# Reading a nanobody interface with a RidA/YER057c/UK114 family protein

Target, a RidA/YER057c/UK114 family protein: MNIQRMQTNDRLSGAVSFGELVFLSGQVPTNRSLDVAGQTIEVLAKIDSLLAEAGSDRNRLLSAQIWLKNIEQDFAAMNQEWINWLPQDCAPARATVEARLASGDVLVEIMVIAARAS

Starting nanobody: EVQLVESGGGLVQPGGSLTLSCAASGFTSIIIMMAWYRQAPGKKRELVAYISSSGRTNYMKSVKGRFTISRDNAKNSVYLQMNSLRAEDTAVYYCAALAYGSISYYWGQGTLVTVSS

The predicted pose of the binder on its target:
């Protein structure tokens, strides 16, 4: 079987690996009193933890989807933290859009696909 | 053992100043964010300010312009300079840290700040 699931509950898995691909669920901040930059830092830390558990890391990103509650207001601050977090020459294919998120105090959600380490 | 130890709290008159300090020890990875929270009697704990490892700061609206957060990455310490203190700033102030590889914050025991004439 080449499907493995990590951090699974009744509704979703935090990470799913299929062959050499790792799919993370959309990550949201826990501390929602932070501004978008702070929320992004926390989300990226969660992504690091999940990638490591799945045998991957931020050098191996393939794709990223970023949802912002207020894209005009928050894009630059989110993007600065994203760029700070990325290793050199490791930027994934990325889409960033505005969306109404599951809770009103969530300003950013990030979902990534990565390659497993070989 | 990971520890955050706050200091610098006390009694001060309105309009006065205090500097809070928080020393972090026992961390084996980089602290990517340090923050000050406060909790007044009967109220929920609220974020006062944070500072990231890259030096990005943010402040709650009621303290912006009066409080300044700073950190010393070499000492793993964070400071809160509080000026123009008001009675409404009376609270227990807590230091918090988020380390690389962790999804949970570490917390100090708190230091009491009382602003009263």
């Amino acid at each position: 079987m080449n499907i493995q699931r990590m951090q699974t509950n009744d509704r979703l898995s935090g990470a799913v690996s299929f062959g050499e691909l790792v799919f993370l669920s959309g990550q949201v901040p826990t501390n929602r009193s932070l501004d978008v930059a702070g929320q992004t830092i926390e989300v990226l830390a969660k992504i690091d933890s999940l990638l490591a558990e799945a045998g991957s890391d931020r050098n191996r990103l393939l794709s990223a989807q970023i949802w912002l509650k207020n894209i005009e207001q928050d894009f630059a601050a989110m993007n600065q933290e994203w760029i700070n977090w990325l290793p050199q020459d490791c930027a994934p294919a990325r889409a960033t859009v505005e969306a109404r998120l599951a809770s009103g105090d969530v300003l950013v959600e990030i979902m990534v696909i990565a390659a497993r380490a070989s | 053992e990971v520890q955050l130890v706050e200091s610098g709290g006390g009694l001060v008159q309105p309009g006065g100043s205090l500097t809070l300090s928080c020393a972090a020890s026992g961390f084996t990875s980089i602290i990517i964010m340090m923050a000050w929270y406060r909790q007044a009697p009967g109220k929920k704990r609220e974020l006062v300010a944070y500072i990231s490892s890259s030096g990005r700061t943010n402040y709650m609206k009621s303290v912006k312009g009066r409080f300044t957060i700073s950190r010393d990455n070499a000492k793993n310490s964070v400071y809160l300079q509080m000026n123009s203190l008001r009675a409404e700033d009376t609270a227990v102030y807590y230091c918090a840290a988020l380390a690389y590889g962790s999804i949970s914050y570490y917390w100090g025991q708190g230091t009491l700040v009382t602003v009263s004439s």

The site centred on a helical stretch of the target from Ala37 to Ser49, presenting tiny Gly38, hydrophobic Ile41 and acidic Glu42, beside a loop carrying Asn31, Leu34 and Asp35. The nanobody met it with all three binding loops (CDRs) and some framework residues.

Numbering is sequential along each chain, and substituted residues are always the binder's. All structures and binding effects here are computed predictions, not measurements. The starting nanobody was the first working design, the baseline that a variant replaced only by outranking it.

## 1. Y50N

Tyr50, in CDR2, lay against target Leu34, Asp35 and Gly38, hydrogen-bonding to Asp35 and the Gly38 backbone. Y50N rendered the binder less sticky in the prediction. No reliable pose emerged; asparagine was probably too short to span those contacts.

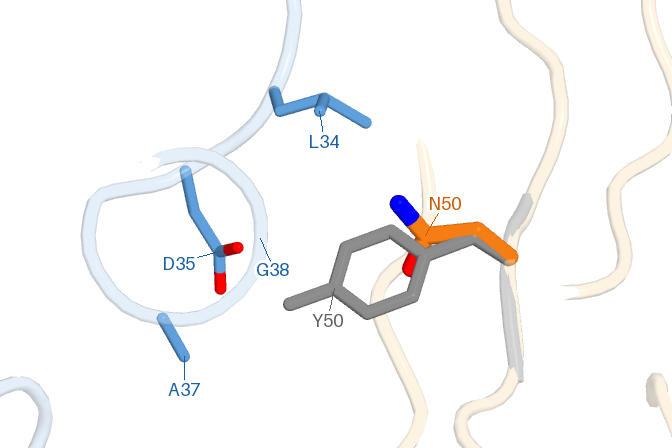
Y50N overlaid on the earlier pose, with the old side chain gray, the new orange, and target Leu34, Asp35 and Gly38 blue. Here and below, any dashes link polar atoms that lie close in one sampled model; only those that persist from model to model count as bonds in the text.

## 2. Y50W

Y50W offered target Asp35 and Gly38 a larger ring in place of the same tyrosine. Predicted binding weakened. The binder's placement was uncertain, suggesting that aromatic character could not replace tyrosine's shape and hydroxyl.

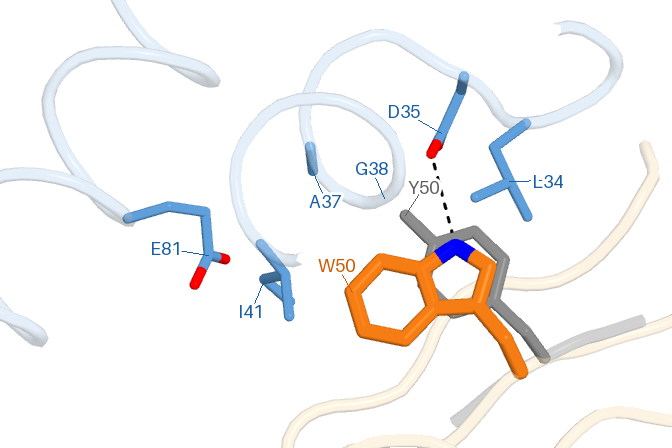
Y50W with target Leu34, Asp35, Gly38 and Ile41.

## 3. Y105T

Tyr105, in CDR3, rested against target Glu42 and hydrogen-bonded to it. When Y105T went in, predicted affinity fell. There was no dependable pose. Threonine has a hydroxyl too, but probably lacked the reach.

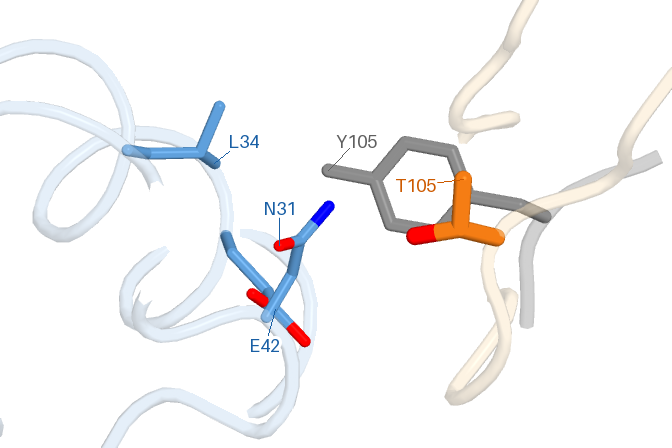
Y105T with target Asn31, Leu34 and Glu42.

## 4. Y100R

Y100R replaced a CDR3 tyrosine that leaned on target Asp48. It made the modelled binder far stickier and entered the working design. Arg100 sat near target Arg58, a normally unfavorable pairing of like charges, so the contacts did not explain the gain.

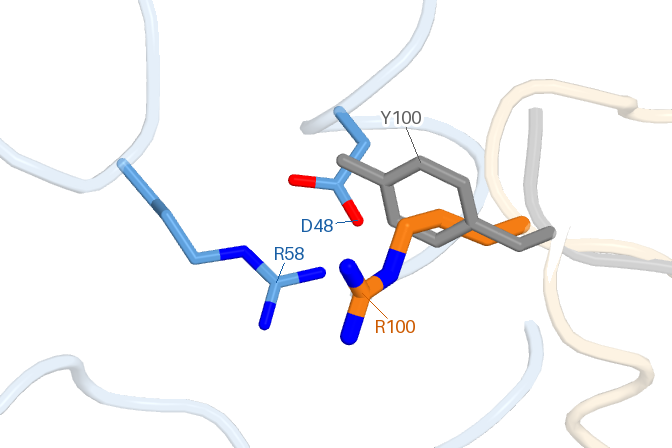
Y100R with target Asp48 and Arg58.

## 5. M33H

Met33, in CDR1, nestled against target Leu34, Gly38 and Ile41. With M33H, predicted binding weakened sharply. The pose was unresolved; a rigid, polar ring likely suited this nonpolar patch less than flexible methionine.

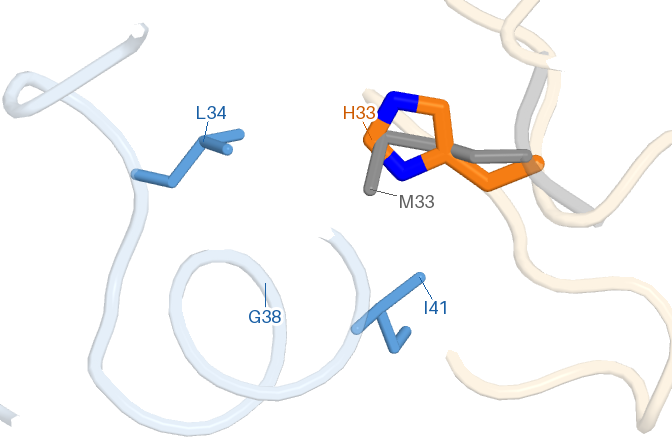
M33H overlaid on the earlier pose, with target Leu34, Gly38 and Ile41.

## 6. S52D

Ser52, in CDR2, just grazed target Ile41. When S52D was introduced, computed affinity fell steeply. The binder adopted a different pose, in which Asp52 had no consistent partner. A charge beside hydrophobic Ile41 may have been costly to shield from water.

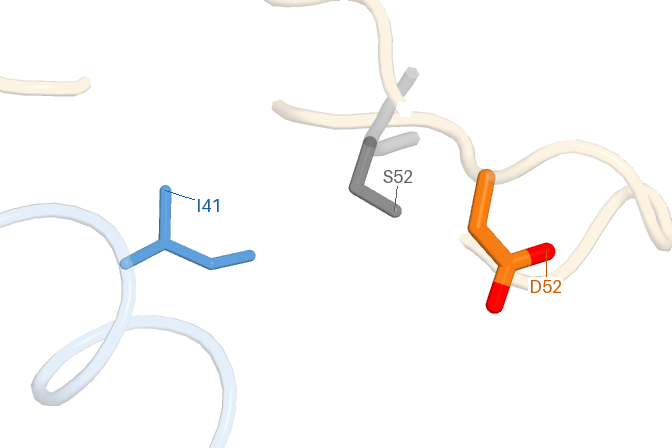
S52D with target Ile41.

## 7. R56Y

Arg56, in CDR2, had initially formed a salt bridge with target Asp35, but in the working design lay against target Ala37 and Ala77. R56Y rendered the modelled binder stickier and was carried forward alongside Y100R. Tyr56 touched Ala37 and Asp35 and hydrogen-bonded to the latter, plausibly anchoring CDR2 to the target loop.

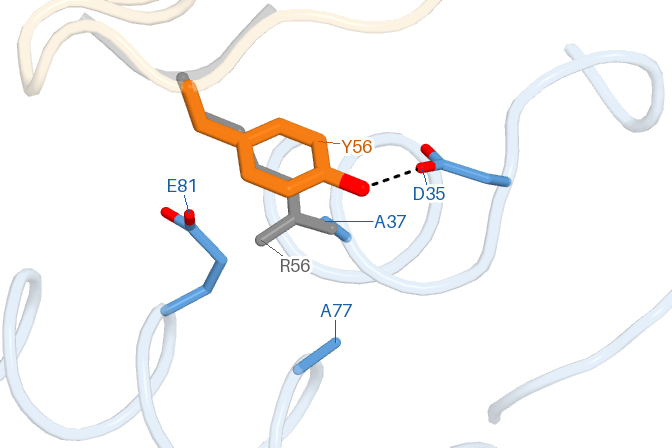
R56Y with target Asp35, Ala37 and Ala77.

## 8. Y50H, Y56K and S102V

Y50H and Y56K replaced both tyrosines bonded to target Asp35, while S102V changed a CDR3 serine that brushed target Ala45. With these, predicted binding weakened greatly. No trustworthy pose remained. Losing the tyrosines was a likely cause, though no substitution was isolated.

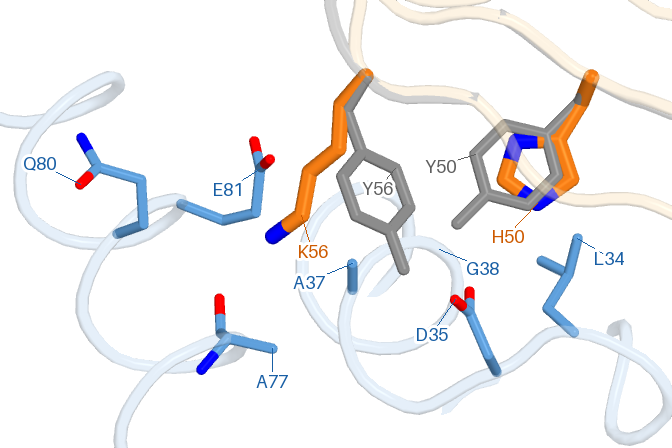
Y50H and Y56K overlaid on the earlier pose, with target Leu34, Asp35, Ala37 and Gly38.

## 9. S52T, Y56R and Y105D

Binder Ser52 skimmed target Ile41 and Glu81, while Tyr56 and Tyr105 bonded to target Asp35 and Glu42, respectively. When S52T, Y56R and Y105D went in together, expected affinity fell sharply. The model could not place the binder reliably. Asp105 might have repelled Glu42, but the three effects were inseparable.

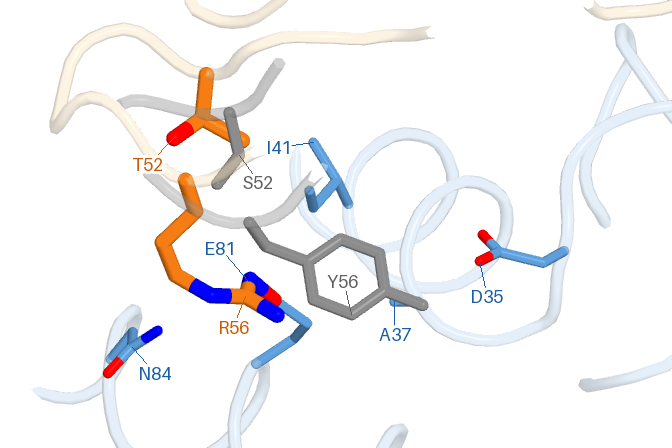
Y56R and S52T with target Asp35, Ala37, Ile41 and Glu81.

## 10. R100Y

R100Y swapped the arginine near target Arg58 back to tyrosine. It left the binder less sticky in the prediction. Tyr100 lay against target Asp48 and Arg58, so again the contacts did not reveal why arginine did better.

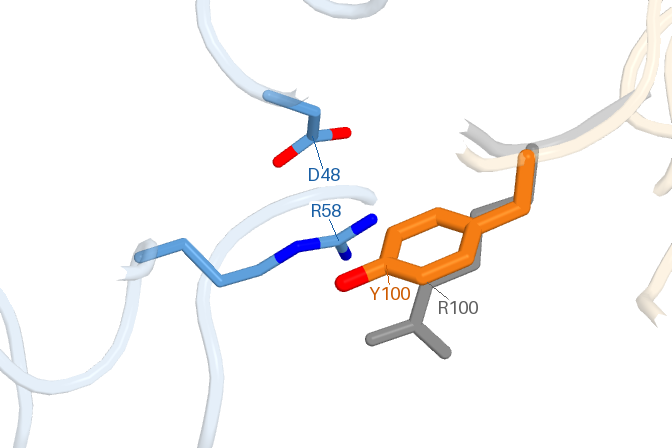
R100Y with target Asp48 and Arg58.

## 11. M33Y

Binder Met33 now covered target Gly38 and Ile41. With M33Y, computed binding weakened greatly, and no clear pose emerged. Glycine lets a partner approach the helix closely, perhaps leaving too little room for a ring here.

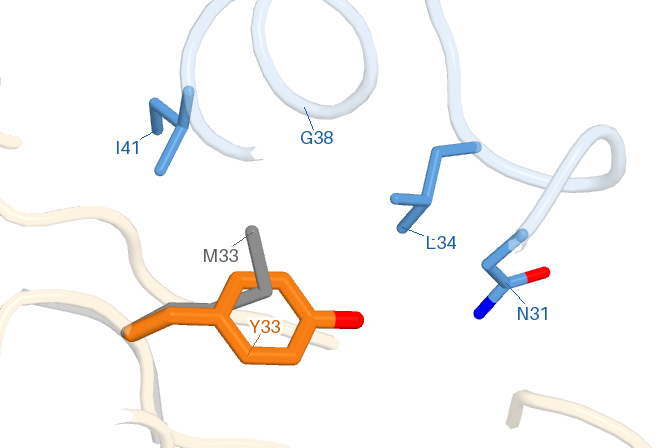
M33Y overlaid on the earlier pose, with target Leu34, Gly38 and Ile41.

## 12. I32Y, N58E and L98Q

Binder Ile32 touched target Ile41, Asn58 hydrogen-bonded to target Asp35, and Leu98 pressed against target Glu42. When I32Y, N58E and L98Q were combined, predicted affinity dropped steeply. The pose was uncertain. Placing glutamate near acidic Asp35 was one plausible cause, untested alone.

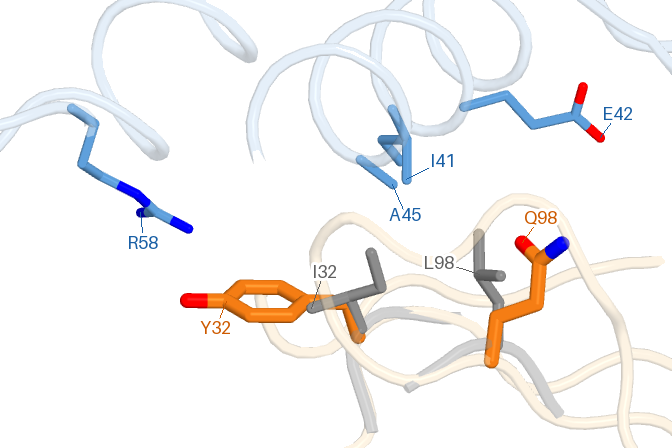
I32Y and L98Q overlaid on the earlier pose, with target Ile41, Glu42 and Ala45.

## 13. N58S, L98H and R100Y

N58S, L98H and R100Y changed the neighbors of target Asp35, Glu42 and Arg58, respectively. They rendered the modelled binder far less sticky, without a settled pose. R100Y alone had cost less, suggesting that one or both of its companions added harm.

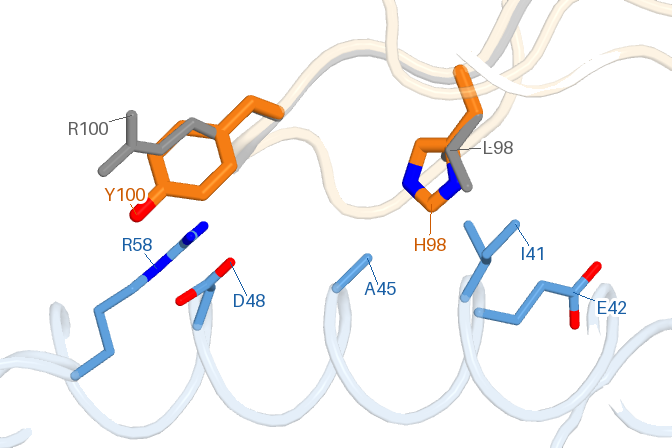
R100Y and L98H overlaid on the earlier pose, with target Glu42, Asp48 and Arg58.

## 14. Y105N

Y105N removed the ring and hydroxyl that engaged target Glu42. With it, predicted binding weakened severely. The binder had no reliable placement; like threonine, asparagine probably offered polarity without enough length or packing surface.

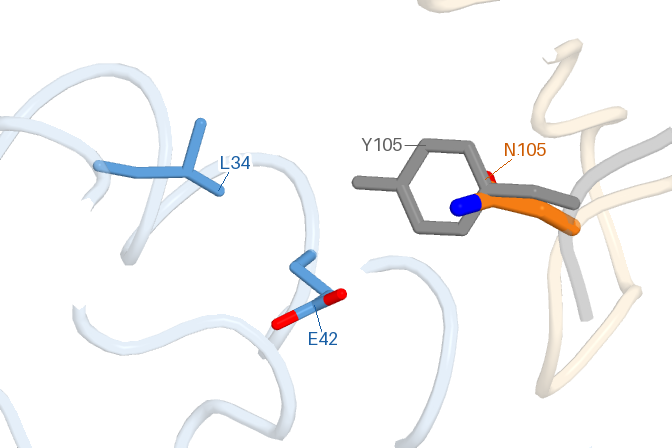
Y105N with target Leu34 and Glu42.

## 15. M33K, R100Y and I103Q

Binder Met33 contacted target Gly38 and Ile41, Arg100 neighbored target Arg58, and Ile103 lay along target Lys46. When M33K, R100Y and I103Q went in, computed affinity plunged. No convincing pose formed. Lysine's charge on a nonpolar patch may have contributed, though its share was unknown.

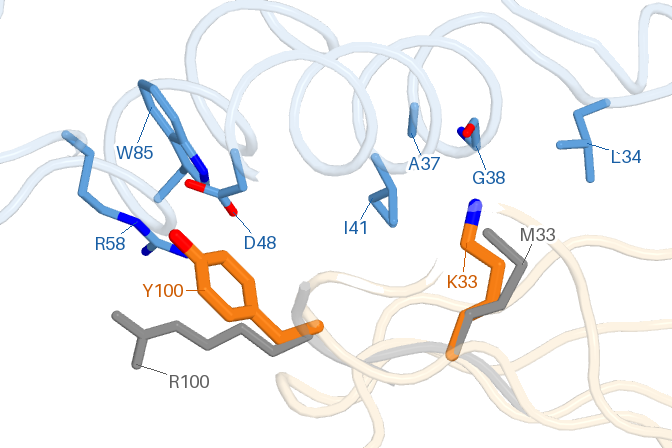
M33K and R100Y overlaid on the earlier pose, with target Gly38, Ile41, Asp48 and Arg58.

## 16. Y56F

Y56F removed only the hydroxyl through which Tyr56 bonded to target Asp35. It made the modelled binder far less sticky. Phe56 lay instead against target Gln80 and Glu81, and binder Ser54 gained a hydrogen bond to Glu81. The hydroxyl had apparently held the ring at Asp35, and the new contacts did not compensate.

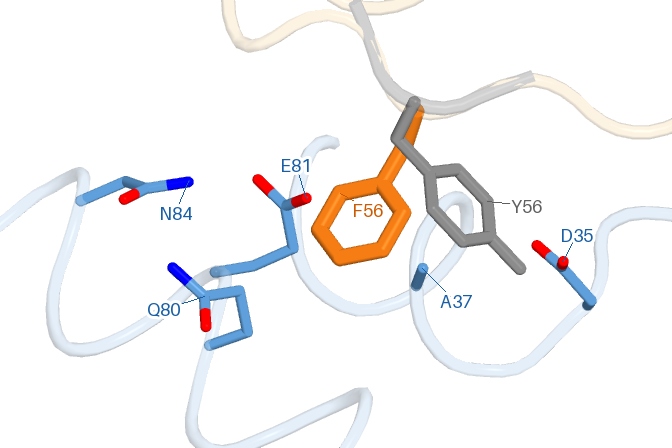
Y56F with target Asp35, Ala37, Gln80 and Glu81.

## 17. Y50E

Y50E replaced the tyrosine spanning target Leu34, Asp35 and Gly38. With it, predicted binding weakened drastically, leaving the pose undetermined. Glutamate lacks both the ring and the hydrogen-bond donor, and probably repelled Asp35.

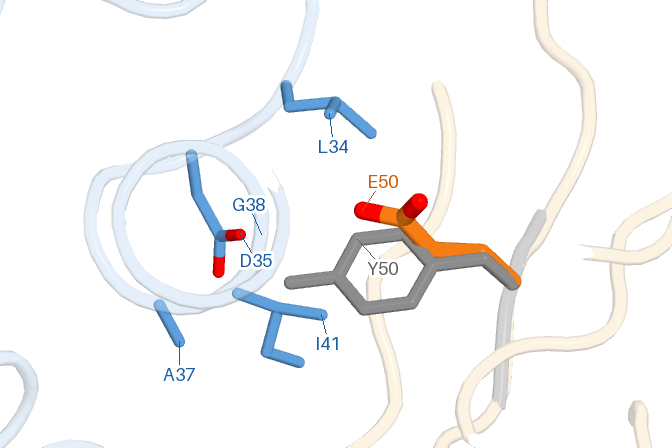
Y50E overlaid on the earlier pose, with target Leu34, Asp35 and Gly38.

## 18. I32V, R100Y and S104Y

Binder Ile32, in CDR1, touched target Ile41; in CDR3, Arg100 sat near target Arg58 and Ser104 had no lasting target contact. When I32V, R100Y and S104Y went in, predicted affinity rose, and all three were kept.

Val32 still touched Ile41, and Tyr104 found no steady partner on the target. Tyr100 now settled against target Ala45, Arg58 and Trp85, while binder Leu98 also reached Ala45. Because R100Y alone had hurt, one or both companions may have helped CDR3 sit differently, but no single substitution could take the credit.

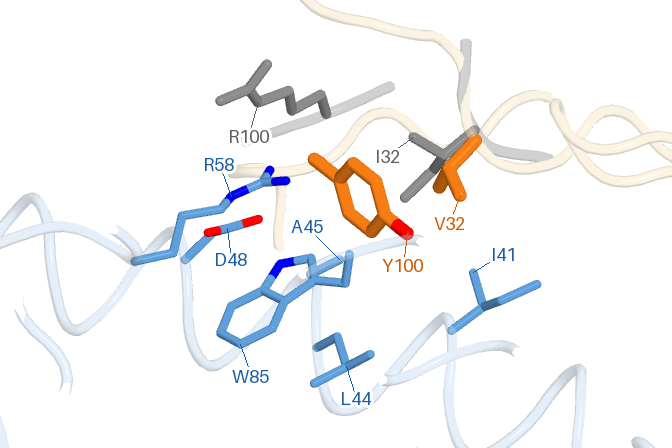
R100Y and I32V with target Ile41, Ala45, Arg58 and Trp85.

## What this target wants

The best design carried I32V, R56Y and S104Y, with position 100 back at its original tyrosine. It ranked far above the start, and its interface was confidently predicted.

Final nanobody: EVQLVESGGGLVQPGGSLTLSCAASGFTSIIVMMAWYRQAPGKKRELVAYISSSGYTNYMKSVKGRFTISRDNAKNSVYLQMNSLRAEDTAVYYCAALAYGSIYYYWGQGTLVTVSS

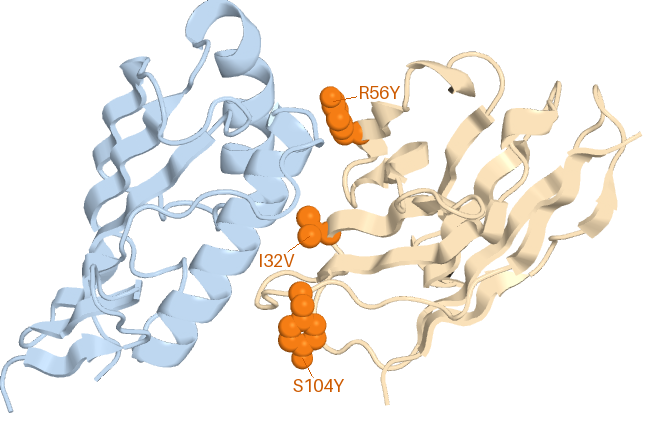
The final complex, with the target pale blue, the binder pale orange, and side chains differing from the start as orange spheres.

The predictions favor neutral hydrogen-bond donors around the target's acids: binder Tyr50, Tyr56 and Asn58 at Asp35, and Tyr105 at Glu42. The tyrosines appear to supply reach, packing and a hydroxyl together. Over target Gly38 and Ile41, the preference is for flexible, nonpolar Met33, with an aliphatic neighbor at 32.

Hydrophobic binder residues Leu98 and Ile103 seem worth keeping, although they, like Asn58, were changed only in combinations. Position 100 depends on context: arginine won the single comparisons, yet tyrosine served in the best design.

The predictions disfavor rings at 33, acids at 50 or 52, a smaller or bulkier replacement for Tyr50, short side chains at 105, and loss of the Tyr56 hydroxyl.